# Fitting a nanobody to a bacterial nuclease

How does a protein grip a surface that mixes exposed aromatic rings, open backbone and helices studded with charges? Rings favor greasy neighbors, backbone needs precisely aligned hydrogen bonds, and charges are costly to bury. This site on a putative bacterial pre-16S rRNA nuclease presents all three.

The target sequence is: MKRILCLDVGTKRIGVAISDPFGWTAQGLETIARQNAAKDFGKIADLCHSYEVEHVIVGIPLNQEGEVGKEANKINRFQKKLQVFFEEKKMPLLVEGWDERYSTAEAEERLIEMDVSRAKRRKVIDKMAAVIILESYLREHS

The starting nanobody is: QVQLVETGGGLVQPGGSLRLSCTASGFSFSNRYMTWYRQAPGKQRELVAVIKPISGETNYTDSVRGRFTISRDNTKNMVYLQMNSLKPEDTAVYYCNVDGALSWGQGTQVTVSS

Computed backbone of the complex, before any changes:
Amino acid sequence: MKRILCLDVGTKRIGVAISDPFGWTAQGLETIARQNAAKDFGKIADLCHSYEVEHVIVGIPLNQEGEVGKEANKINRFQKKLQVFFEEKKMPLLVEGWDERYSTAEAEERLIEMDVSRAKRRKVIDKMAAVIILESYLREHS
Amino acid sequence: QVQLVETGGGLVQPGGSLRLSCTASGFSFSNRYMTWYRQAPGKQRELVAVIKPISGETNYTDSVRGRFTISRDNTKNMVYLQMNSLKPEDTAVYYCNVDGALSWGQGTQVTVSS
Repeated sequence: MKRILCLDVGTKRIGVAISDPFGWTAQGLETIARQNAAKDFGKIADLCHSYEVEHVIVGIPLNQEGEVGKEANKINRFQKKLQVFFEEKKMPLLVEGWDERYSTAEAEERLIEMDVSRAKRRKVIDKMAAVIILESYLREHS
Repeated sequence: QVQLVETGGGLVQPGGSLRLSCTASGFSFSNRYMTWYRQAPGKQRELVAVIKPISGETNYTDSVRGRFTISRDNTKNMVYLQMNSLKPEDTAVYYCNVDGALSWGQGTQVTVSS
């Protein structure tokens, strides 16, 4: 199985996680400090090349009713622009949205269980959220 | 806080054997997937083996299948990698990790020298 890259897209940062080649586990990869669309997408494309990624998951923050709100609309636009960017670069990557309604709360809970300080949690929460989104995806497709 | 410490690396001749150990602390070990990865100089870190927490089911990258065996001891919070029929291509720093990890430890060097 090819690697799956997962993005937790925020206003200032993008948390990035990656699967193992069997799709059994998720690992935190990095946090991208957002600059502008061209630079952000370029960094994502570089990661996809480096890890031979053929599938990108973007976490979609649906509301508790499973509906698209304002934050989910922003992320849907990001996903669409990323797909266009890949097409323009002739990168045949699948970009897919995935329900992540509870990923940030779960990320915080997991970091607390791992005894990560409040200060450090703020630095890695986006990366952990991406891990949780990817874990959810892998469990559904196992 | 999650800590994973790899030991057991060393210099070995081709065809030899080596057993790596990984001591885990700071998380609920028995319900987590555990992995071994390796990184050769100038190469990207690659998966070697993975073991499920409950069933104990394992999987291996093709280049090591039949030669390497991952195992775990939940009573000691340990993961092992038994490496047999070692080849120069197995030369790398070996890392263990837990699923959902955000970072890597220092690893343990394995050198297979002809």

Residues are numbered sequentially along each chain, not by an antibody scheme. Every structure and verdict here comes from computer prediction, with nothing measured at the bench. Each design modifies the incumbent, the best nanobody so far, and is judged against it. Substitutions are always in the nanobody.

## CDR2 and the CDR3 backbone

What does Thr58Ala do? Thr58, in CDR2, only grazes the target's Trp24. The design comes out ahead in the prediction and becomes the incumbent. Ala58 grazes the same ring, while the nanobody's Asp99 gains a hydrogen bond to the backbone of target Ala26. The local contacts don't explain the gain, which may be indirect.

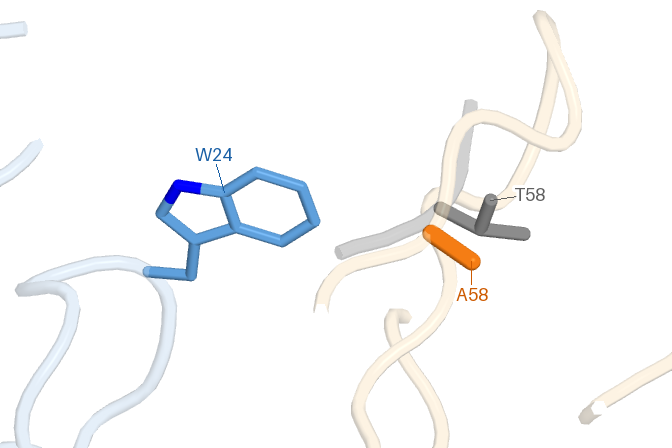
Thr58Ala beside target Trp24, with the old side chain gray, the new one orange and the target's residues blue. Here and below, any dashes link polar atoms that lie close in one sampled model; the text counts only contacts that most of the models share.

How does Ala101Asn fare in CDR3? Ala101 makes a backbone-to-backbone hydrogen bond with target Gly28. Predicted binding is weaker. Asn101 loses that bond and merely brushes target Met114. The nanobody's Tyr37 gains contact with target Gln27, but Asp99 and Leu102 lose hydrogen bonds, suggesting that CDR3 shifts in this setting.

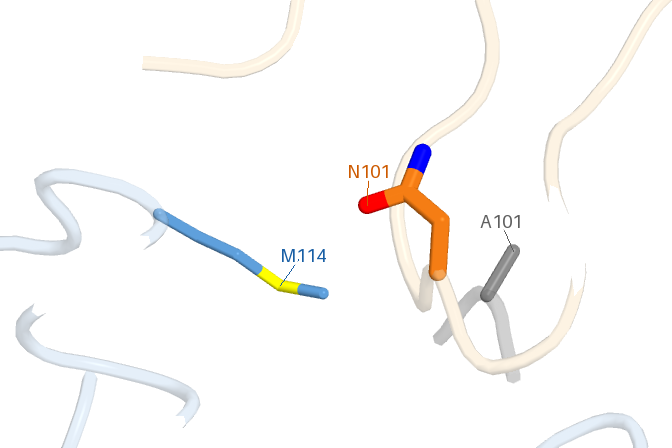
Ala101Asn with target Met114.

What about Ser30Asp + Ala101Asn? Ser30, in CDR1, has no lasting contact with the target, while Ala101 pairs with target Gly28. The calculation disfavors the combination. Asp30 finds no partner and the same CDR3 hydrogen bonds vanish, so the asparagine is the likelier cause.

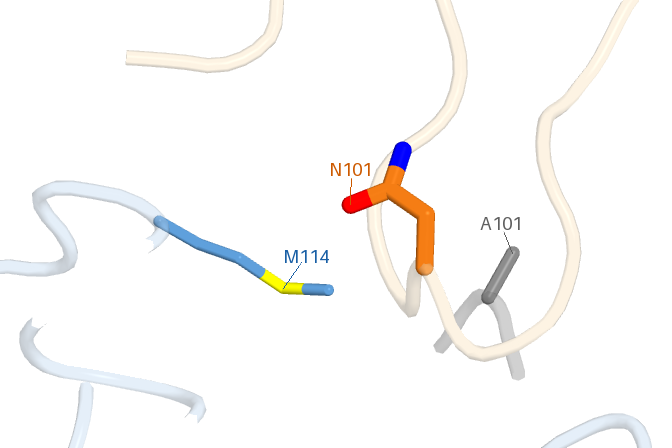
Ala101Asn near target Met114, in the design that includes Ser30Asp.

And Ser28Lys + Ala101Asn? CDR1's Ser28 also lacks a steady partner, and Ala101 again starts out bonded to target Gly28. This design falls behind in the prediction. Lys28 engages nothing consistently. Asn101 rests against target Met114, which apparently cannot repay the same lost hydrogen bonds.

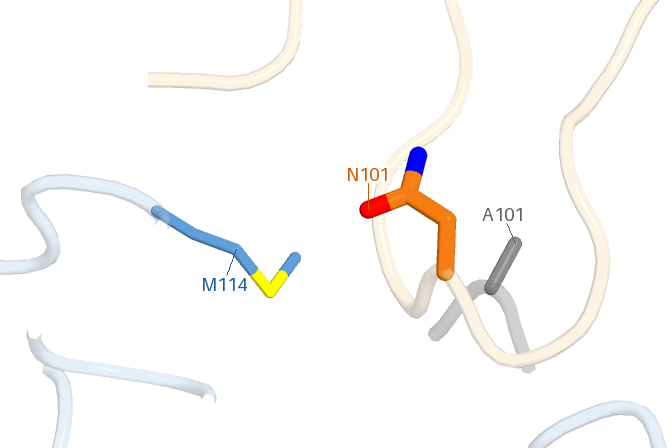
Ala101Asn near target Met114, in the design that includes Ser28Lys.

## Around the target's Trp24 and Thr25

What happens with Lys52Val? Lys52, in CDR2, lies against target Trp24. Predicted affinity is far lower, and the nanobody has no reliable placement. Lysine's long, flexible hydrocarbon stem can drape across a ring, and short, branched valine probably cannot match that reach.

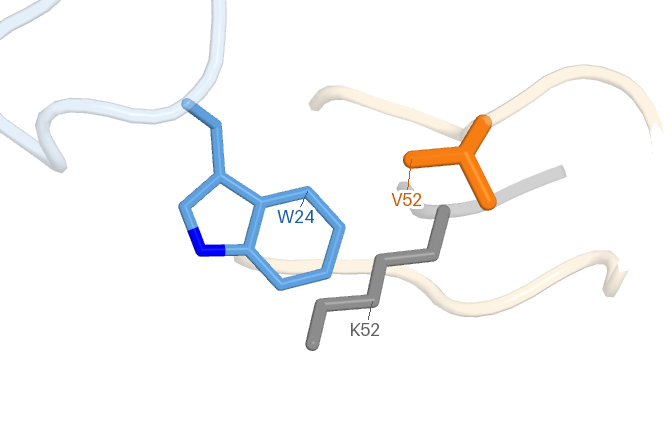
Lys52Val and target Trp24.

How does Phe29Gly + Ser30Asp + Asp99Ser compare? Neither CDR1 residue holds the target. Asp99, in CDR3, touches target Thr25 and bonds to the Ala26 backbone, but sits near the like charge of Glu135. The trio is predicted to be harmful. The CDR1 positions stay unengaged, and Ser99 only skims Thr25 and Glu135. The nanobody's Gly100 and Ala101 lose their backbone pairing, which plausibly outweighs any relief from repulsion.

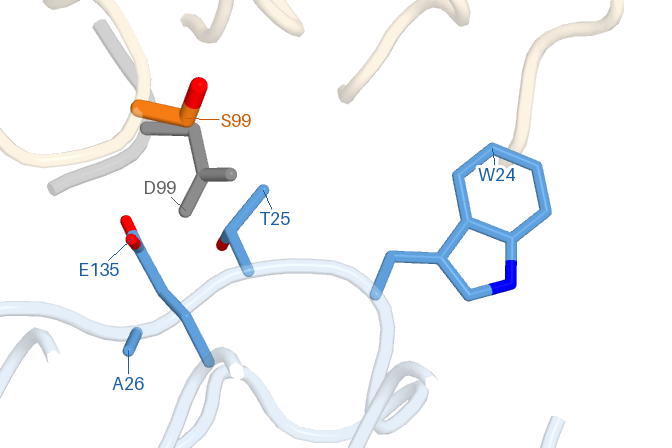
Asp99Ser with target Trp24, Thr25, Ala26 and Glu135.

Where does Ser30Asp + Tyr33Gly land? Ser30 has no regular partner, whereas Tyr33, also in CDR1, leans on target Trp24 and Thr25. Predicted binding is stronger, and both substitutions enter the incumbent. Asp30 remains unengaged and Gly33 hardly reaches Thr25, but the nanobody's Gln1 gains a backbone hydrogen bond with target Met114, and its Phe27 settles against that methionine. Removing the bulky ring may let the nanobody seat differently, though neither substitution is tested alone.

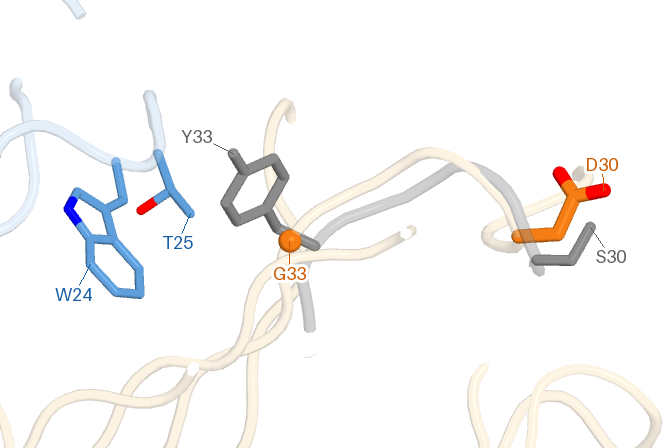
Tyr33Gly and Ser30Asp, shown with target Trp24 and Thr25.

What comes of Thr35Asn + Lys52Val? Thr35, in CDR1, lightly touches target Thr25, and Lys52 covers Trp24. The calculation strongly disfavors the pair and finds no dependable binding arrangement. Lys52Val does this by itself in the earlier design, so little can be inferred about Asn35.

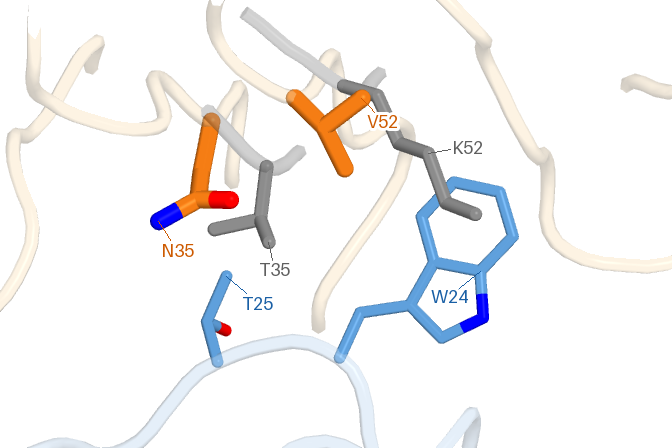
Lys52Val and Thr35Asn, shown with target Trp24 and Thr25.

## CDR1 and the Met114 helix

What is the effect of Arg32Tyr + Gly33Asn + Val50Thr? CDR1's Arg32 forms a salt bridge with target Glu135 while sitting near the positive Arg110. Gly33 skims target Thr25, and CDR2's Val50 nestles against target Phe22 and Trp24.

The design comes out far behind in the prediction. Tyr32 contacts target Arg110, Glu113 and Met114 and hydrogen-bonds to Glu113, but the salt bridge is gone. Asn33 holds nothing, Thr50 only brushes Trp24 and Thr25, and the nanobody's Leu47 slides from target Pro21 and Phe22 to Asp20 and Trp24. Poorer coverage of the aromatic loop may contribute, though the three effects cannot be separated.

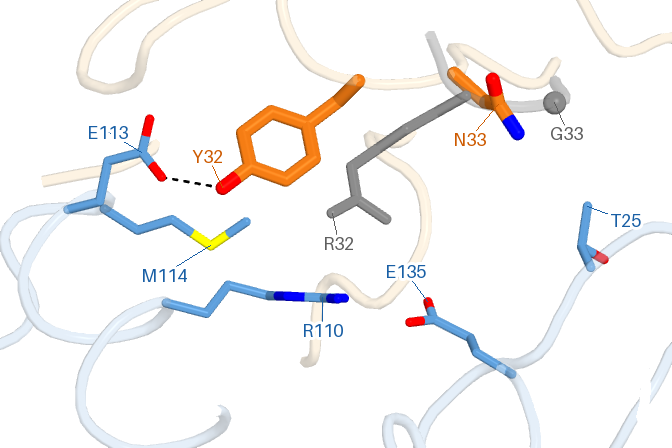
Arg32Tyr and Gly33Asn with target Thr25, Arg110, Glu113, Met114 and Glu135.

How does Phe27Val + Val98Ala do? CDR1's Phe27 rests on target Met114, and CDR3's Val98 just reaches target Ala26. Predicted affinity drops sharply. Neither smaller residue keeps a steady contact, and the salt bridge from Arg32 to target Glu135 disappears. Both original side chains may also brace the nanobody's own loops.

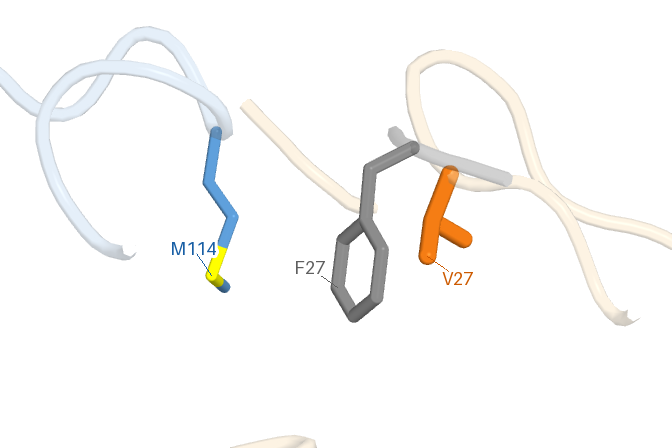
Phe27Val and target Met114.

What follows from Phe27Thr + Gly100Asp? Phe27 again starts against target Met114, while CDR3's Gly100 pairs backbones with target Ala26. Predicted binding is much weaker, with no trustworthy pose. Aspartate could crowd the backbone pairing and bring negative charge toward target Glu135, but losing the phenylalanine could matter as much.

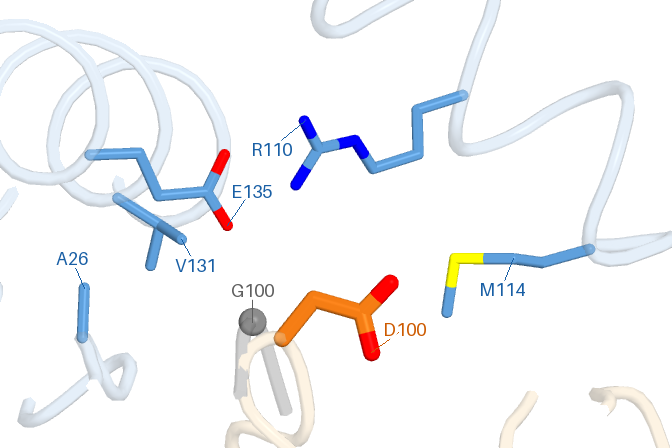
Gly100Asp laid onto the incumbent's pose, with target Ala26, Arg110, Met114, Val131 and Glu135.

## The target's strand and its surroundings

What does Asp99Ser do alone? Asp99 still touches target Thr25, bonds to the Ala26 backbone and lies near Glu135. The substitution is predicted to be harmful. Ser99 keeps the first two contacts and even hydrogen-bonds to Glu135, and the nanobody's Thr35 moves onto Thr25. Farther off, framework Gln44 loses its bond to the backbone of target Ser50. The attractive local chemistry doesn't explain the result.

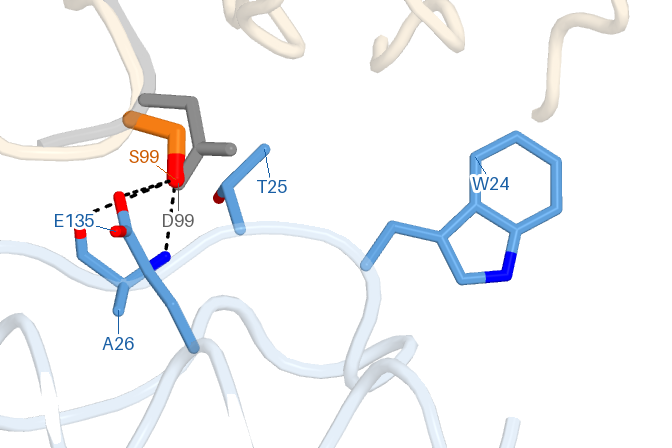
Asp99Ser with target Trp24, Thr25, Ala26 and Glu135.

What if Ala58Thr restores the original CDR2 residue? Ala58 makes only glancing contact with target Trp24. Predicted affinity is lower. Threonine's contact is just as faint, so the cause stays hidden, but alanine is now preferred in two backgrounds.

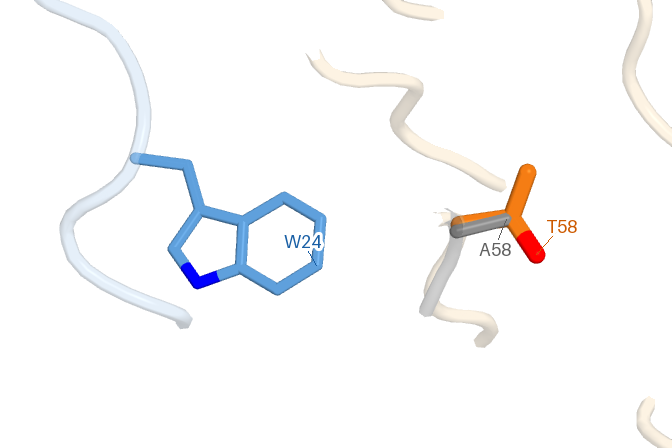
Ala58Thr beside target Trp24.

How does Phe29Gly + Asp99Ser + Ala101Asn turn out? Phe29 has no steady target contact, Asp99 engages target Thr25 and Ala26 near Glu135, and Ala101 pairs with target Gly28. The calculation favors this design, and all three substitutions join the incumbent.

Gly29 stays unengaged, Ser99 keeps the Thr25 and Ala26 contacts without the charge conflict, and Asn101 now preserves the backbone bond to Gly28. The nanobody's Thr35 and Leu47 gain contact with target Thr25 and Asp20, respectively, while its Phe27 leaves Met114. Each substitution has appeared in a losing design, so the benefit seems to depend on the combination or its background, perhaps because the backbone pairing survives here.

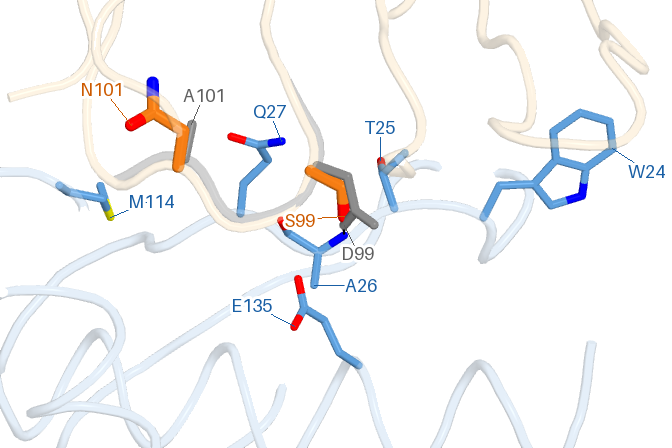
Asp99Ser and Ala101Asn with target Trp24, Thr25, Ala26, Gln27, Met114 and Glu135.

What does Asn97Leu change? Asn97, in CDR3, hydrogen-bonds to target Gln27. The design comes out behind in the prediction. Leu97 still touches Gln27, but its side chain cannot hydrogen-bond, probably leaving a polar group less well satisfied. New contacts from Pro53 to target Trp24 and from Ser99 to target Glu135 do not compensate.

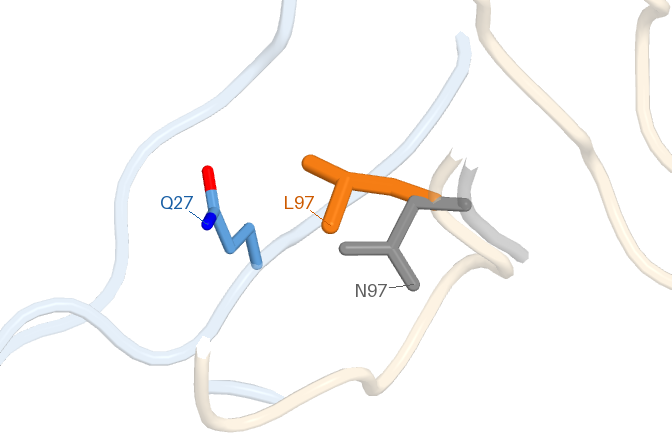
Asn97Leu and target Gln27.

## The hydrophobic patches on either side

How does Gly26Gln + Val50Ile fare? CDR1's Gly26 grazes target Glu113 and Met114, and Val50 sits on target Trp24. Predicted binding weakens. Gln26 only brushes Met114. Ile50 spreads over target Asp20, Phe22, Trp24 and Thr25, while the nanobody's Thr35 and Leu47 lose their contacts with Thr25 and Asp20. The larger side chain may simply displace its neighbors, although replacing the flexible glycine could also cost.

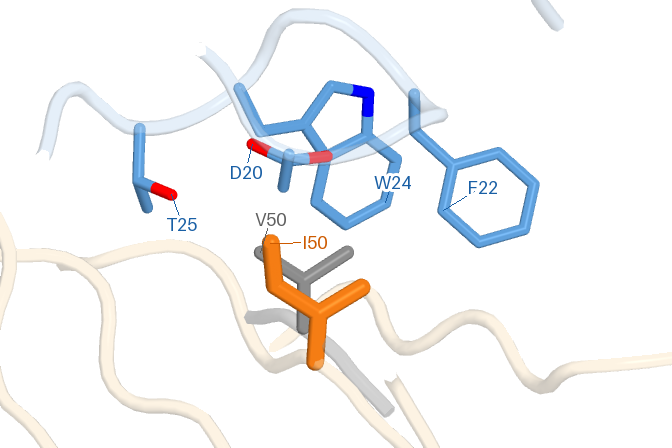
Val50Ile with target Asp20, Phe22, Trp24 and Thr25.

What about Ser99Asp + Leu102Lys? Ser99 engages target Thr25 and Ala26, and CDR3's Leu102 nestles among target Val124, Lys127 and Met128. Predicted affinity is far lower, and no convincing pose emerges. Earlier incumbents accommodate Asp99, so suspicion falls on Lys102, which would put a positive charge in a greasy patch beside another lysine. The pair leaves that unproven.

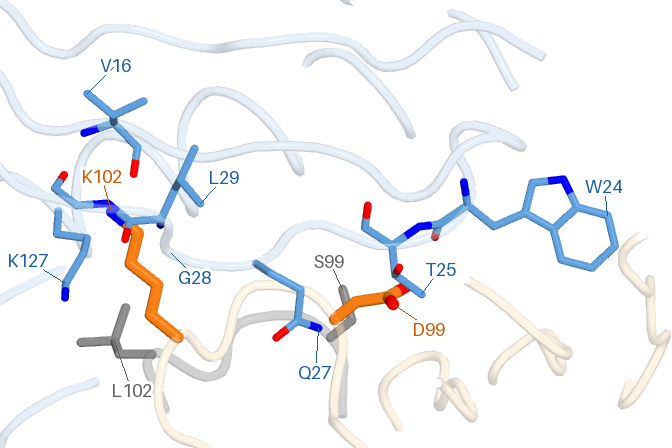
Ser99Asp and Leu102Lys laid onto the incumbent's pose, with target residues including Trp24, Thr25, Gln27, Gly28 and Lys127.

## What the target asks of a binder

The best design overall carries Phe29Gly + Ser30Asp + Tyr33Gly + Thr58Ala + Asp99Ser + Ala101Asn. It comes out far ahead of the start in the prediction, with a confidently modelled interface.

Its sequence is: QVQLVETGGGLVQPGGSLRLSCTASGFSGDNRGMTWYRQAPGKQRELVAVIKPISGEANYTDSVRGRFTISRDNTKNMVYLQMNSLKPEDTAVYYCNVSGNLSWGQGTQVTVSS

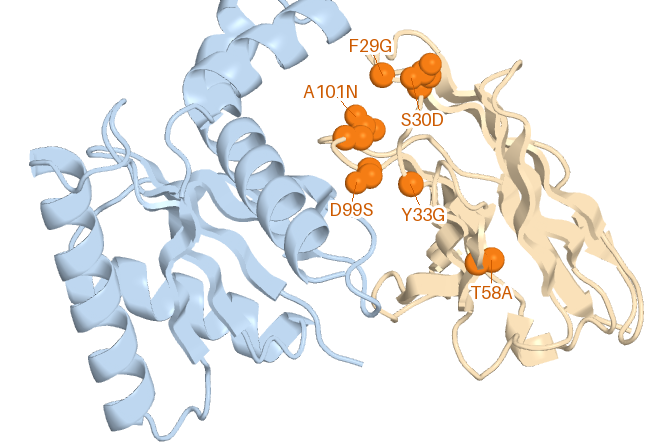
The final complex, with the target pale blue, the nanobody pale orange and the side chains that differ from the start as orange spheres.

The predictions favor a CDR3 that lies along the target's strand. The nanobody's Ser99 and Gly100 bond to the backbone of target Ala26, Asn101 pairs with target Gly28, and a polar side chain at 97 bonds to target Gln27. Serine at 99 and asparagine at 101 are favored only together, alongside Gly29.

On one side, the target's Pro21, Phe22 and Trp24 are covered by the nanobody's Leu47, Val50, Lys52, Glu57 and Asn59. A long side chain at 52 and alanine at 58 have the clearest support, while valine at 50 and glycine at 33 are supported only through combinations. On the other side, hydrophobic Leu102 meets target Val124, Lys127 and Met128, the nanobody's Gln1 and Val2 hold target Met114, and its Ser28 bonds to target Glu113.

The calculations argue against valine at nanobody position 52 and leucine at 97 and, less conclusively, against shrinking Phe27 or placing charges at 100 or 102. Above all, they discourage trading the backbone pairing for extra side-chain contacts.